User: The target is a bacterial protein containing a molybdopterin cofactor biosynthesis MoaD-related C-terminal domain, and the binder is a 124-residue nanobody.

Target sequence, possibly a single domain: MCYQSEEVHAIPLWLLREYLKDLGGTADDEHTVVGEGWTAKLIQLRPKEVGSLRVGQVKVAFSGRSEAISQLRTQFHKKTIRAGA

Starting nanobody: QVQLVESGGGLVQPGGSLRLSCAASGFTFSDYTMNWVRQPPGKGLEWVSGIFPEDDFTTYADSVEGRFTIIRDNDKKMVYLQMTSLKTEDTAVYYCAREDGAYYYPLRLGLWVEGQGTQVTVSS

What does the site look like?

Expert: It combines a target helix carrying S70, R73, T74, H77 and K78 with neighboring strands and loops. The nanobody's W47, F52, F57 and T59 rest against that helix. Binder D55 and D62 form salt bridges with target R73 and K78 respectively, binder T59 and E99 hydrogen-bond to target H77, and binder Y103 covers target P12 and L15.

All structures and binding outcomes here are computational estimates, not measurements. Each round is compared with the current lead, and residues belong to the binder unless marked as the target's.

User: What does L109G do to the starting design?

Expert: It is predicted to strengthen binding and becomes the current lead. Leucine only grazes the target loop from I81 to A85, whereas glycine makes a backbone-to-backbone hydrogen bond with target R82. Removing the side chain probably lets the two backbones approach.

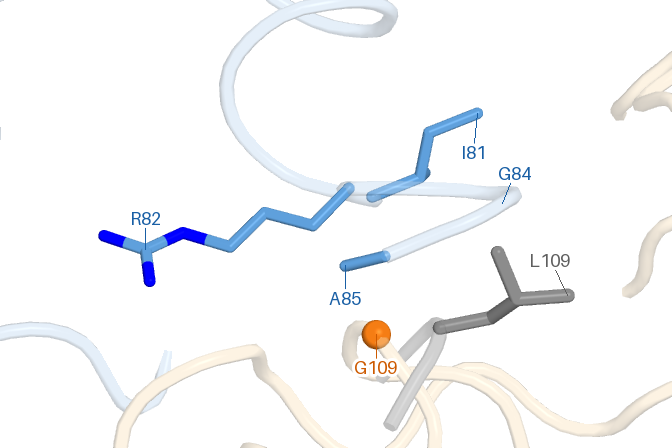
L109G beside target I81, R82, G84 and A85, with the old side chain gray, the new residue orange and target residues blue. Each close-up shows one of several predicted models, with close polar atoms joined by dashes; some don't hold up in repeat predictions, and the text doesn't count them.

User: What about F52K?

Expert: Predicted binding is far weaker. F52 lies against target E7 and H77, and the lysine variant has no reliable binding pose. Although lysine could in principle pair with the glutamate, a flexible, charged chain seems a poor substitute for the flat ring.

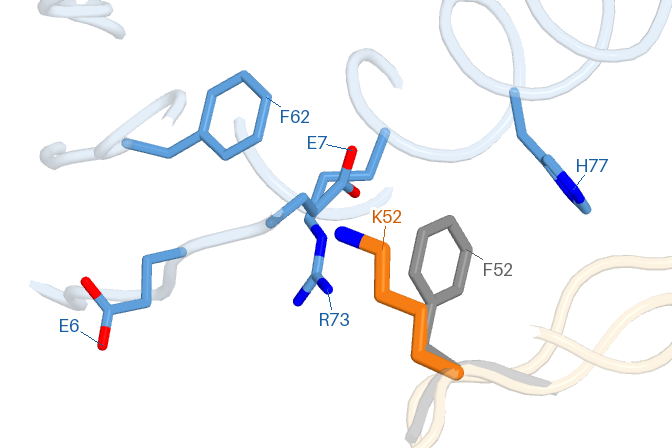
F52K laid onto the earlier pose, with target E6, E7, F62, R73 and H77.

User: How does P53A/D100L fare?

Expert: Predicted binding is stronger, and both edits join the current lead. Position 53 has no consistent target contact before or after, and position 100 still just brushes target A10. The gains lie elsewhere: F52 reaches target R73, while E54 meets target E7 and hydrogen-bonds to the backbone of target V8. Replacing proline may let that loop settle, but neither edit can be credited separately.

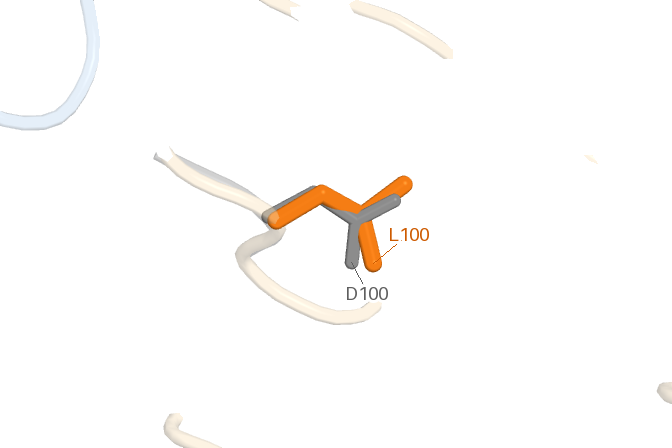
D100L, with no target residue near enough to draw.

User: And L100I?

Expert: This edit is predicted to weaken binding, so leucine stays. Isoleucine keeps the faint contact with target A10 and adds another with target V50, which does not explain the result. Its branching close to the backbone may suit the loop less well.

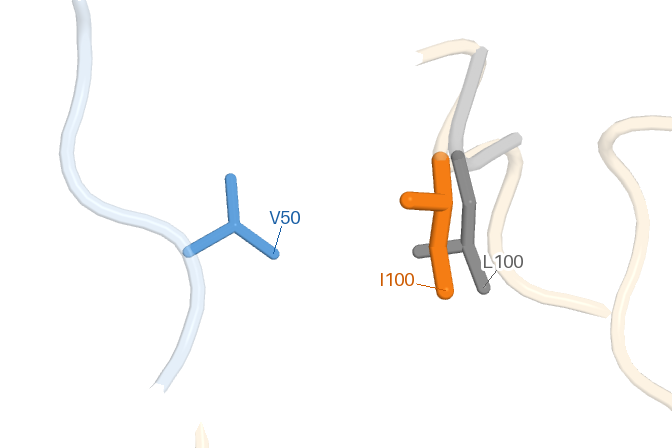
L100I with target V50.

User: What happens with N35F/E99W?

Expert: Predicted binding becomes much weaker. In the current lead, N35 skims target H77 and I81, and E99 hydrogen-bonds to that histidine. The variant cannot be placed confidently. Two large rings may crowd this spot, though the pair alone cannot show which matters.

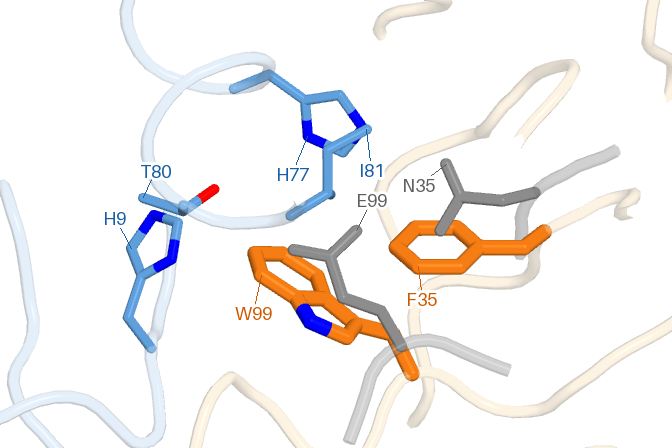
N35F/E99W with target H9, H77, T80 and I81.

User: What does E99Y do?

Expert: It is predicted to weaken binding greatly. Tyrosine gives up the hydrogen bond to target H77, forms one to target H9 and leans on target T80 and I81. T59 also loses its bond to target H77, although N35 gains one and G110 bonds to the backbone of target I81. The new contacts apparently cannot replace the original arrangement around target H77.

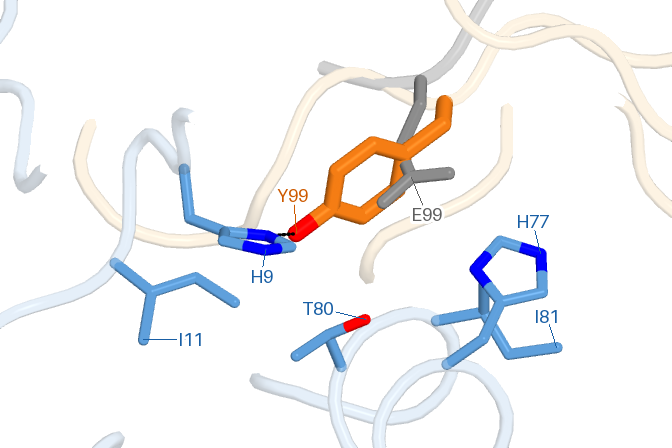
E99Y with target H9, I11, H77, T80 and I81.

User: How about F52L?

Expert: Predicted binding is much weaker. Leucine still meets target E7 and H77 but misses target R73, while E54 gains contact with target V8. Hydrophobicity alone seems insufficient, perhaps because an aromatic face lies better against arginine and histidine.

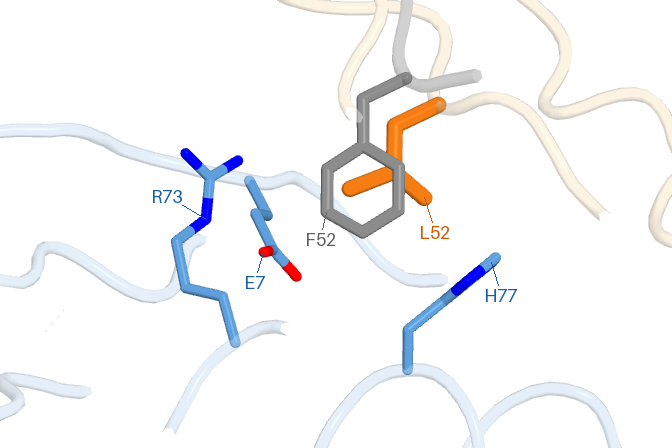
F52L with target E7, R73 and H77.

User: And G50A?

Expert: The edit is predicted to weaken binding sharply. G50 sits just within reach of target H77, and adding a single methyl group leaves no dependable pose. This suggests that a side chain here disturbs a close fit.

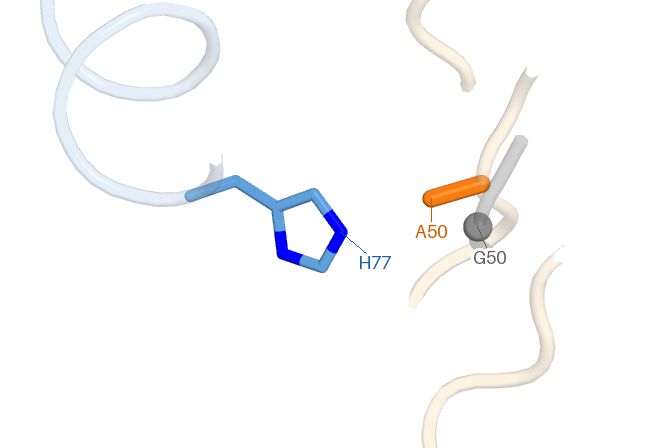
G50A with target H77.

User: What comes of T59S/E99N?

Expert: Predicted binding is far weaker. T59 rests on target T74 and H77, and both original residues hydrogen-bond to that histidine. The replacements are polar too, yet no convincing pose emerges. Serine lacks a methyl group, and asparagine is shorter than glutamate and uncharged, so either could be responsible.

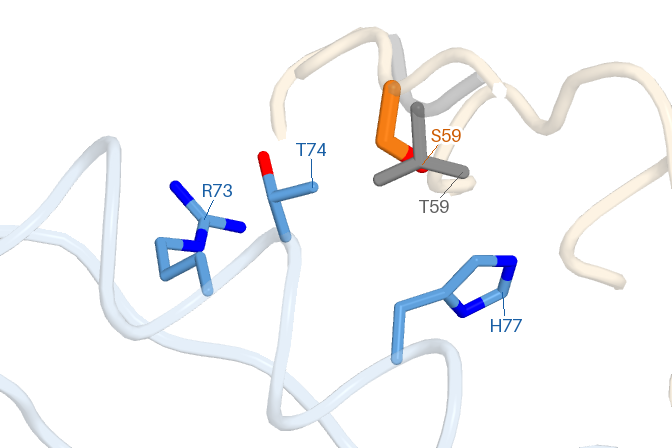
T59S with target R73, T74 and H77.

User: What about A102K/Y105F?

Expert: Together they are predicted to weaken binding greatly. A102 shares a backbone hydrogen bond with target A10, and Y105 lightly touches target G84. The variant's placement is uncertain, so the contacts cannot distinguish the added lysine from the missing hydroxyl as the cause.

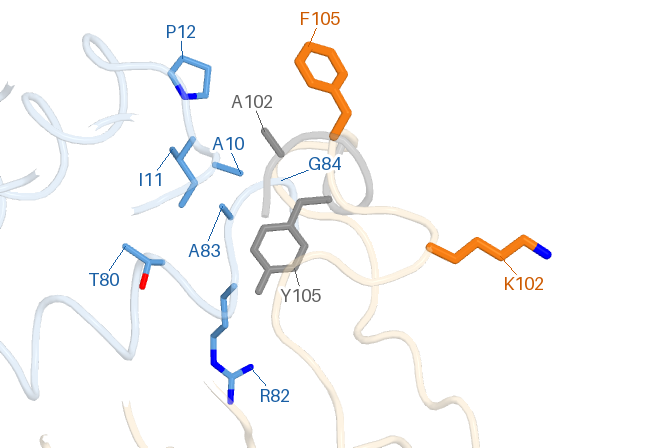
A102K/Y105F laid onto the earlier pose, with target residues including A10, P12, R82 and G84.

User: How does E99W do alone?

Expert: Predicted binding is much weaker. The glutamate that bonds to target H77 is gone, and no trustworthy pose remains. E99W is therefore enough for a large loss without N35F, plausibly because a bulky indole cannot stand in for the carboxylate.

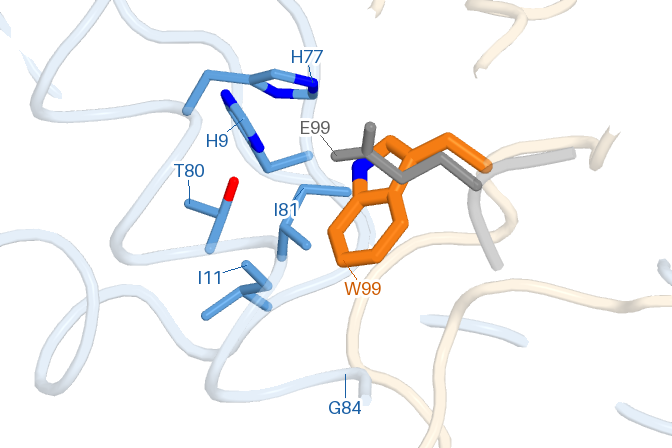
E99W with target H9, I11, H77, T80, I81 and G84.

User: And G110Y?

Expert: It is predicted to weaken binding severely. Glycine grazes target G84 and A85, and tyrosine makes similarly faint contact with target R82 and G84. However, the pose shifts: R108 gains target H9, but E54 loses target E7 and V8, and D31 loses a salt bridge to target K48. Making room for the ring seems to cost contacts far away.

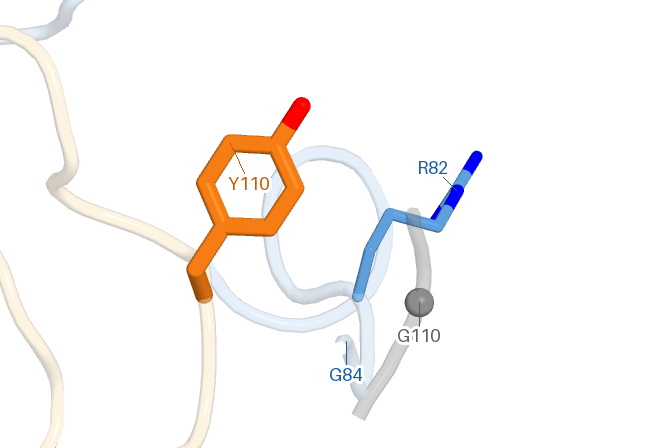
G110Y with target R82 and G84, the old binder laid onto the new pose.

User: What does F52N/G110D do?

Expert: Predicted binding is far weaker. The pair removes the ring lying against target E7, R73 and H77 and puts a charge where glycine skims target G84 and A85. No reliable pose results. Other substitutions at each position also fare badly, so both edits may contribute.

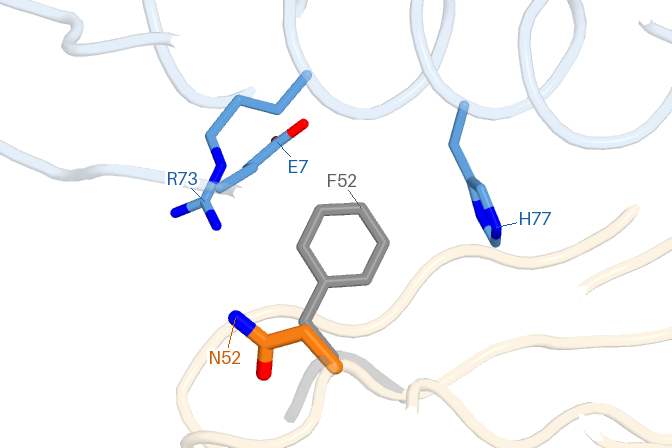
F52N laid onto the earlier pose, with target E7, R73 and H77.

User: How about W112D?

Expert: Predicted binding is stronger, and the edit enters the current lead. Neither residue contacts the target consistently, so the effect looks indirect. W47 gains target A83, and Y104 settles against target G56 and hydrogen-bonds to its backbone. Meanwhile, D31 loses its salt bridge to target K48, and A102 its bond to target A10. Removing the bulky ring may let the long binding loop rearrange.

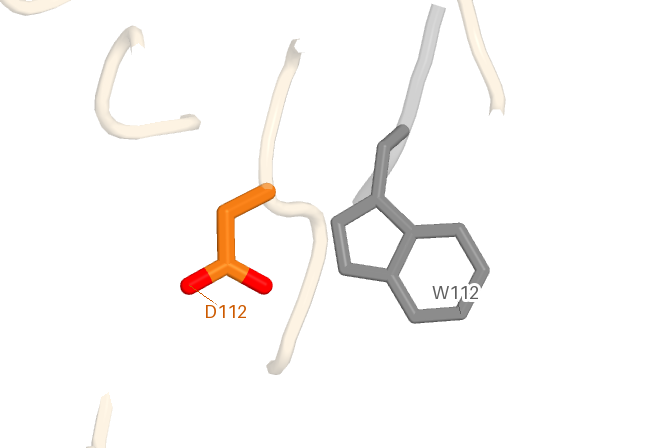
W112D, the old binder laid onto the new pose, with no target residue in drawing range.

User: What happens with F57H?

Expert: It is predicted to weaken binding greatly. Phenylalanine lies on target S70 and R73, whereas histidine holds no lasting contact. The pose moves, and Y104 loses target A10 and G56. The smaller, more polar ring probably anchors this end of the helix less well.

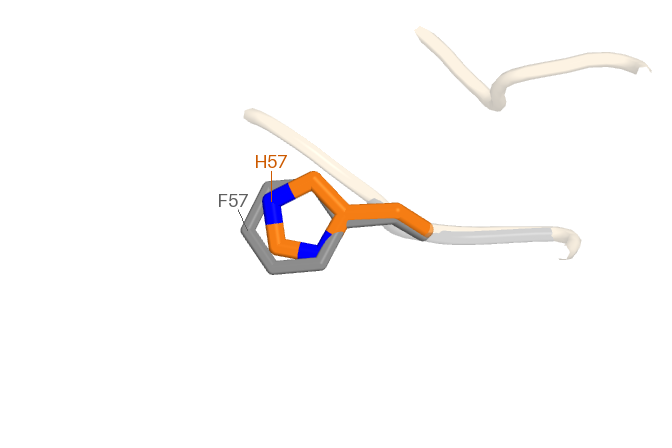
F57H, the old binder laid onto the new pose, with no target residue close enough to show.

User: And R108G?

Expert: Predicted binding is essentially unchanged, and the current lead keeps R108. Arginine only brushes target R82 and A83, and glycine has no regular contact. Y103 gains target G56, while Y104's bond to that residue disappears, as do W47's contact with target A83 and E99's with target I81. The arginine appears dispensable.

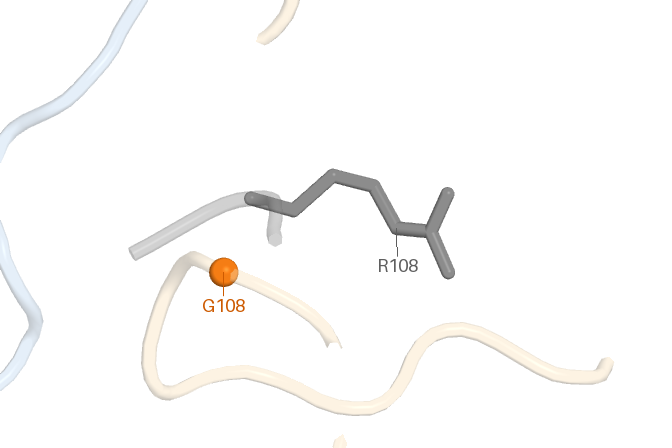
R108G, the old binder laid onto the new pose, with no target residue near enough to draw.

User: What about G109E?

Expert: Predicted binding is weaker. In the current lead, glycine lightly touches target T80 through A83, and glutamate loses that contact. W47, E99 and Y104 give up the same contacts as with R108G, so those losses alone do not explain the outcome. As with leucine, a side chain here probably hinders close approach.

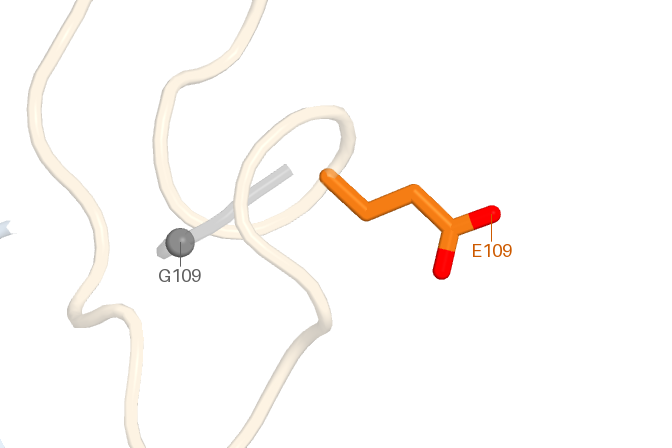
G109E, the old binder laid onto the new pose, with no target residue in drawing range.

User: How does Y103K fare?

Expert: The edit is predicted to weaken binding. Tyrosine covers target I11, P12 and L15, while lysine keeps only the proline. D31 regains its salt bridge with target K48 and E54 reaches target E6, but these apparently do not make up for a broad ring on a hydrophobic patch.

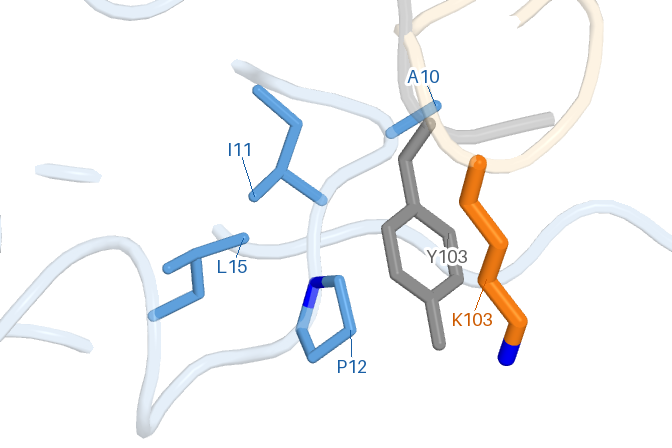
Y103K with target A10, I11, P12 and L15.

User: What does G50T/Y105K do?

Expert: Predicted binding is much weaker. Threonine presses against target H77 and hydrogen-bonds to it, while lysine loses tyrosine's light contacts with target V50, L53 and V55. Y32, E54 and L100 gain contacts, but W47, F52 and T59 lose target K78, R73 and T74 respectively. Threonine may wedge the helix away, which would fit G50A, although Y105K could also contribute.

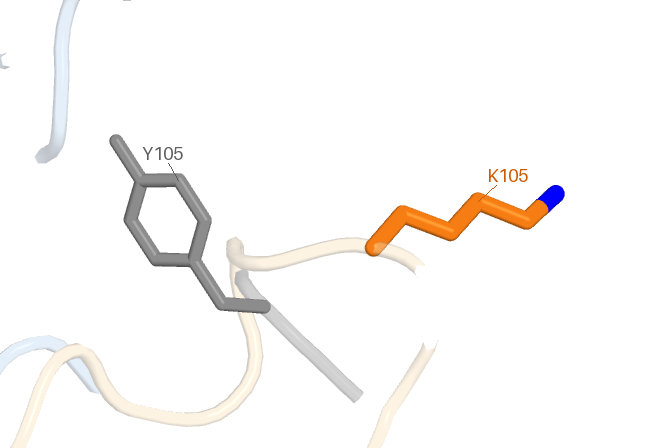
Y105K, the old binder laid onto the new pose, with no target residue close enough to show.

User: Which design comes out best overall?

Expert: It is P53A/D100L/L109G/W112D, whose predicted binding is far stronger than the starting design's, with a confidently modelled interface.

Its sequence: QVQLVESGGGLVQPGGSLRLSCAASGFTFSDYTMNWVRQPPGKGLEWVSGIFAEDDFTTYADSVEGRFTIIRDNDKKMVYLQMTSLKTEDTAVYYCARELGAYYYPLRGGLDVEGQGTQVTVSS

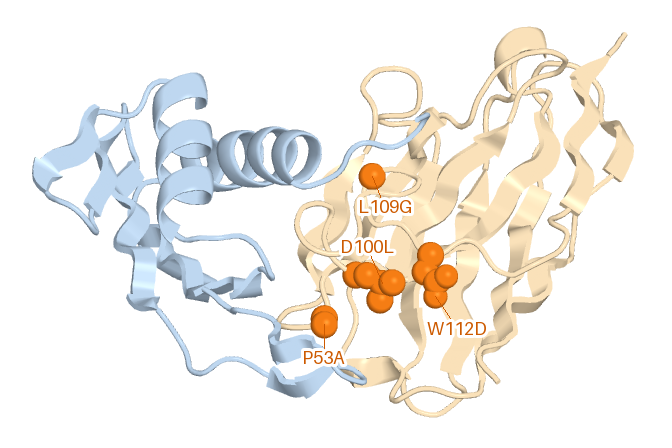
The whole final complex, with the target pale blue, the binder pale orange and the P53A/D100L/L109G/W112D positions as orange spheres.

User: What does this target want from a binder?

Expert: The predictions favor a close fit around target H77, with hydrogen bonds from E99 and T59, aromatic packing from W47 and F52, and glycine at 50 leaving room. F57 extends the packing along the helix. Acidic D55 and D62 pair with target R73 and K78, though no round varies them or W47.

Beyond the helix, they favor a ring at 103 over target I11, P12 and L15. The modelled interface also engages the target's backbone, through hydrogen bonds from E54, Y104 and L45 to target V8, G56 and G84 respectively. Glycine is preferred at 109 and 110 beside the target's C-terminal loop, while D112 and the A53/L100 pair seem to help indirectly.

They argue against replacing F52, F57 or E99, putting lysine at 103, or adding side chains at 50, 109 and 110. Above all, they favor preserving the fit against the helix over gaining contacts at its expense.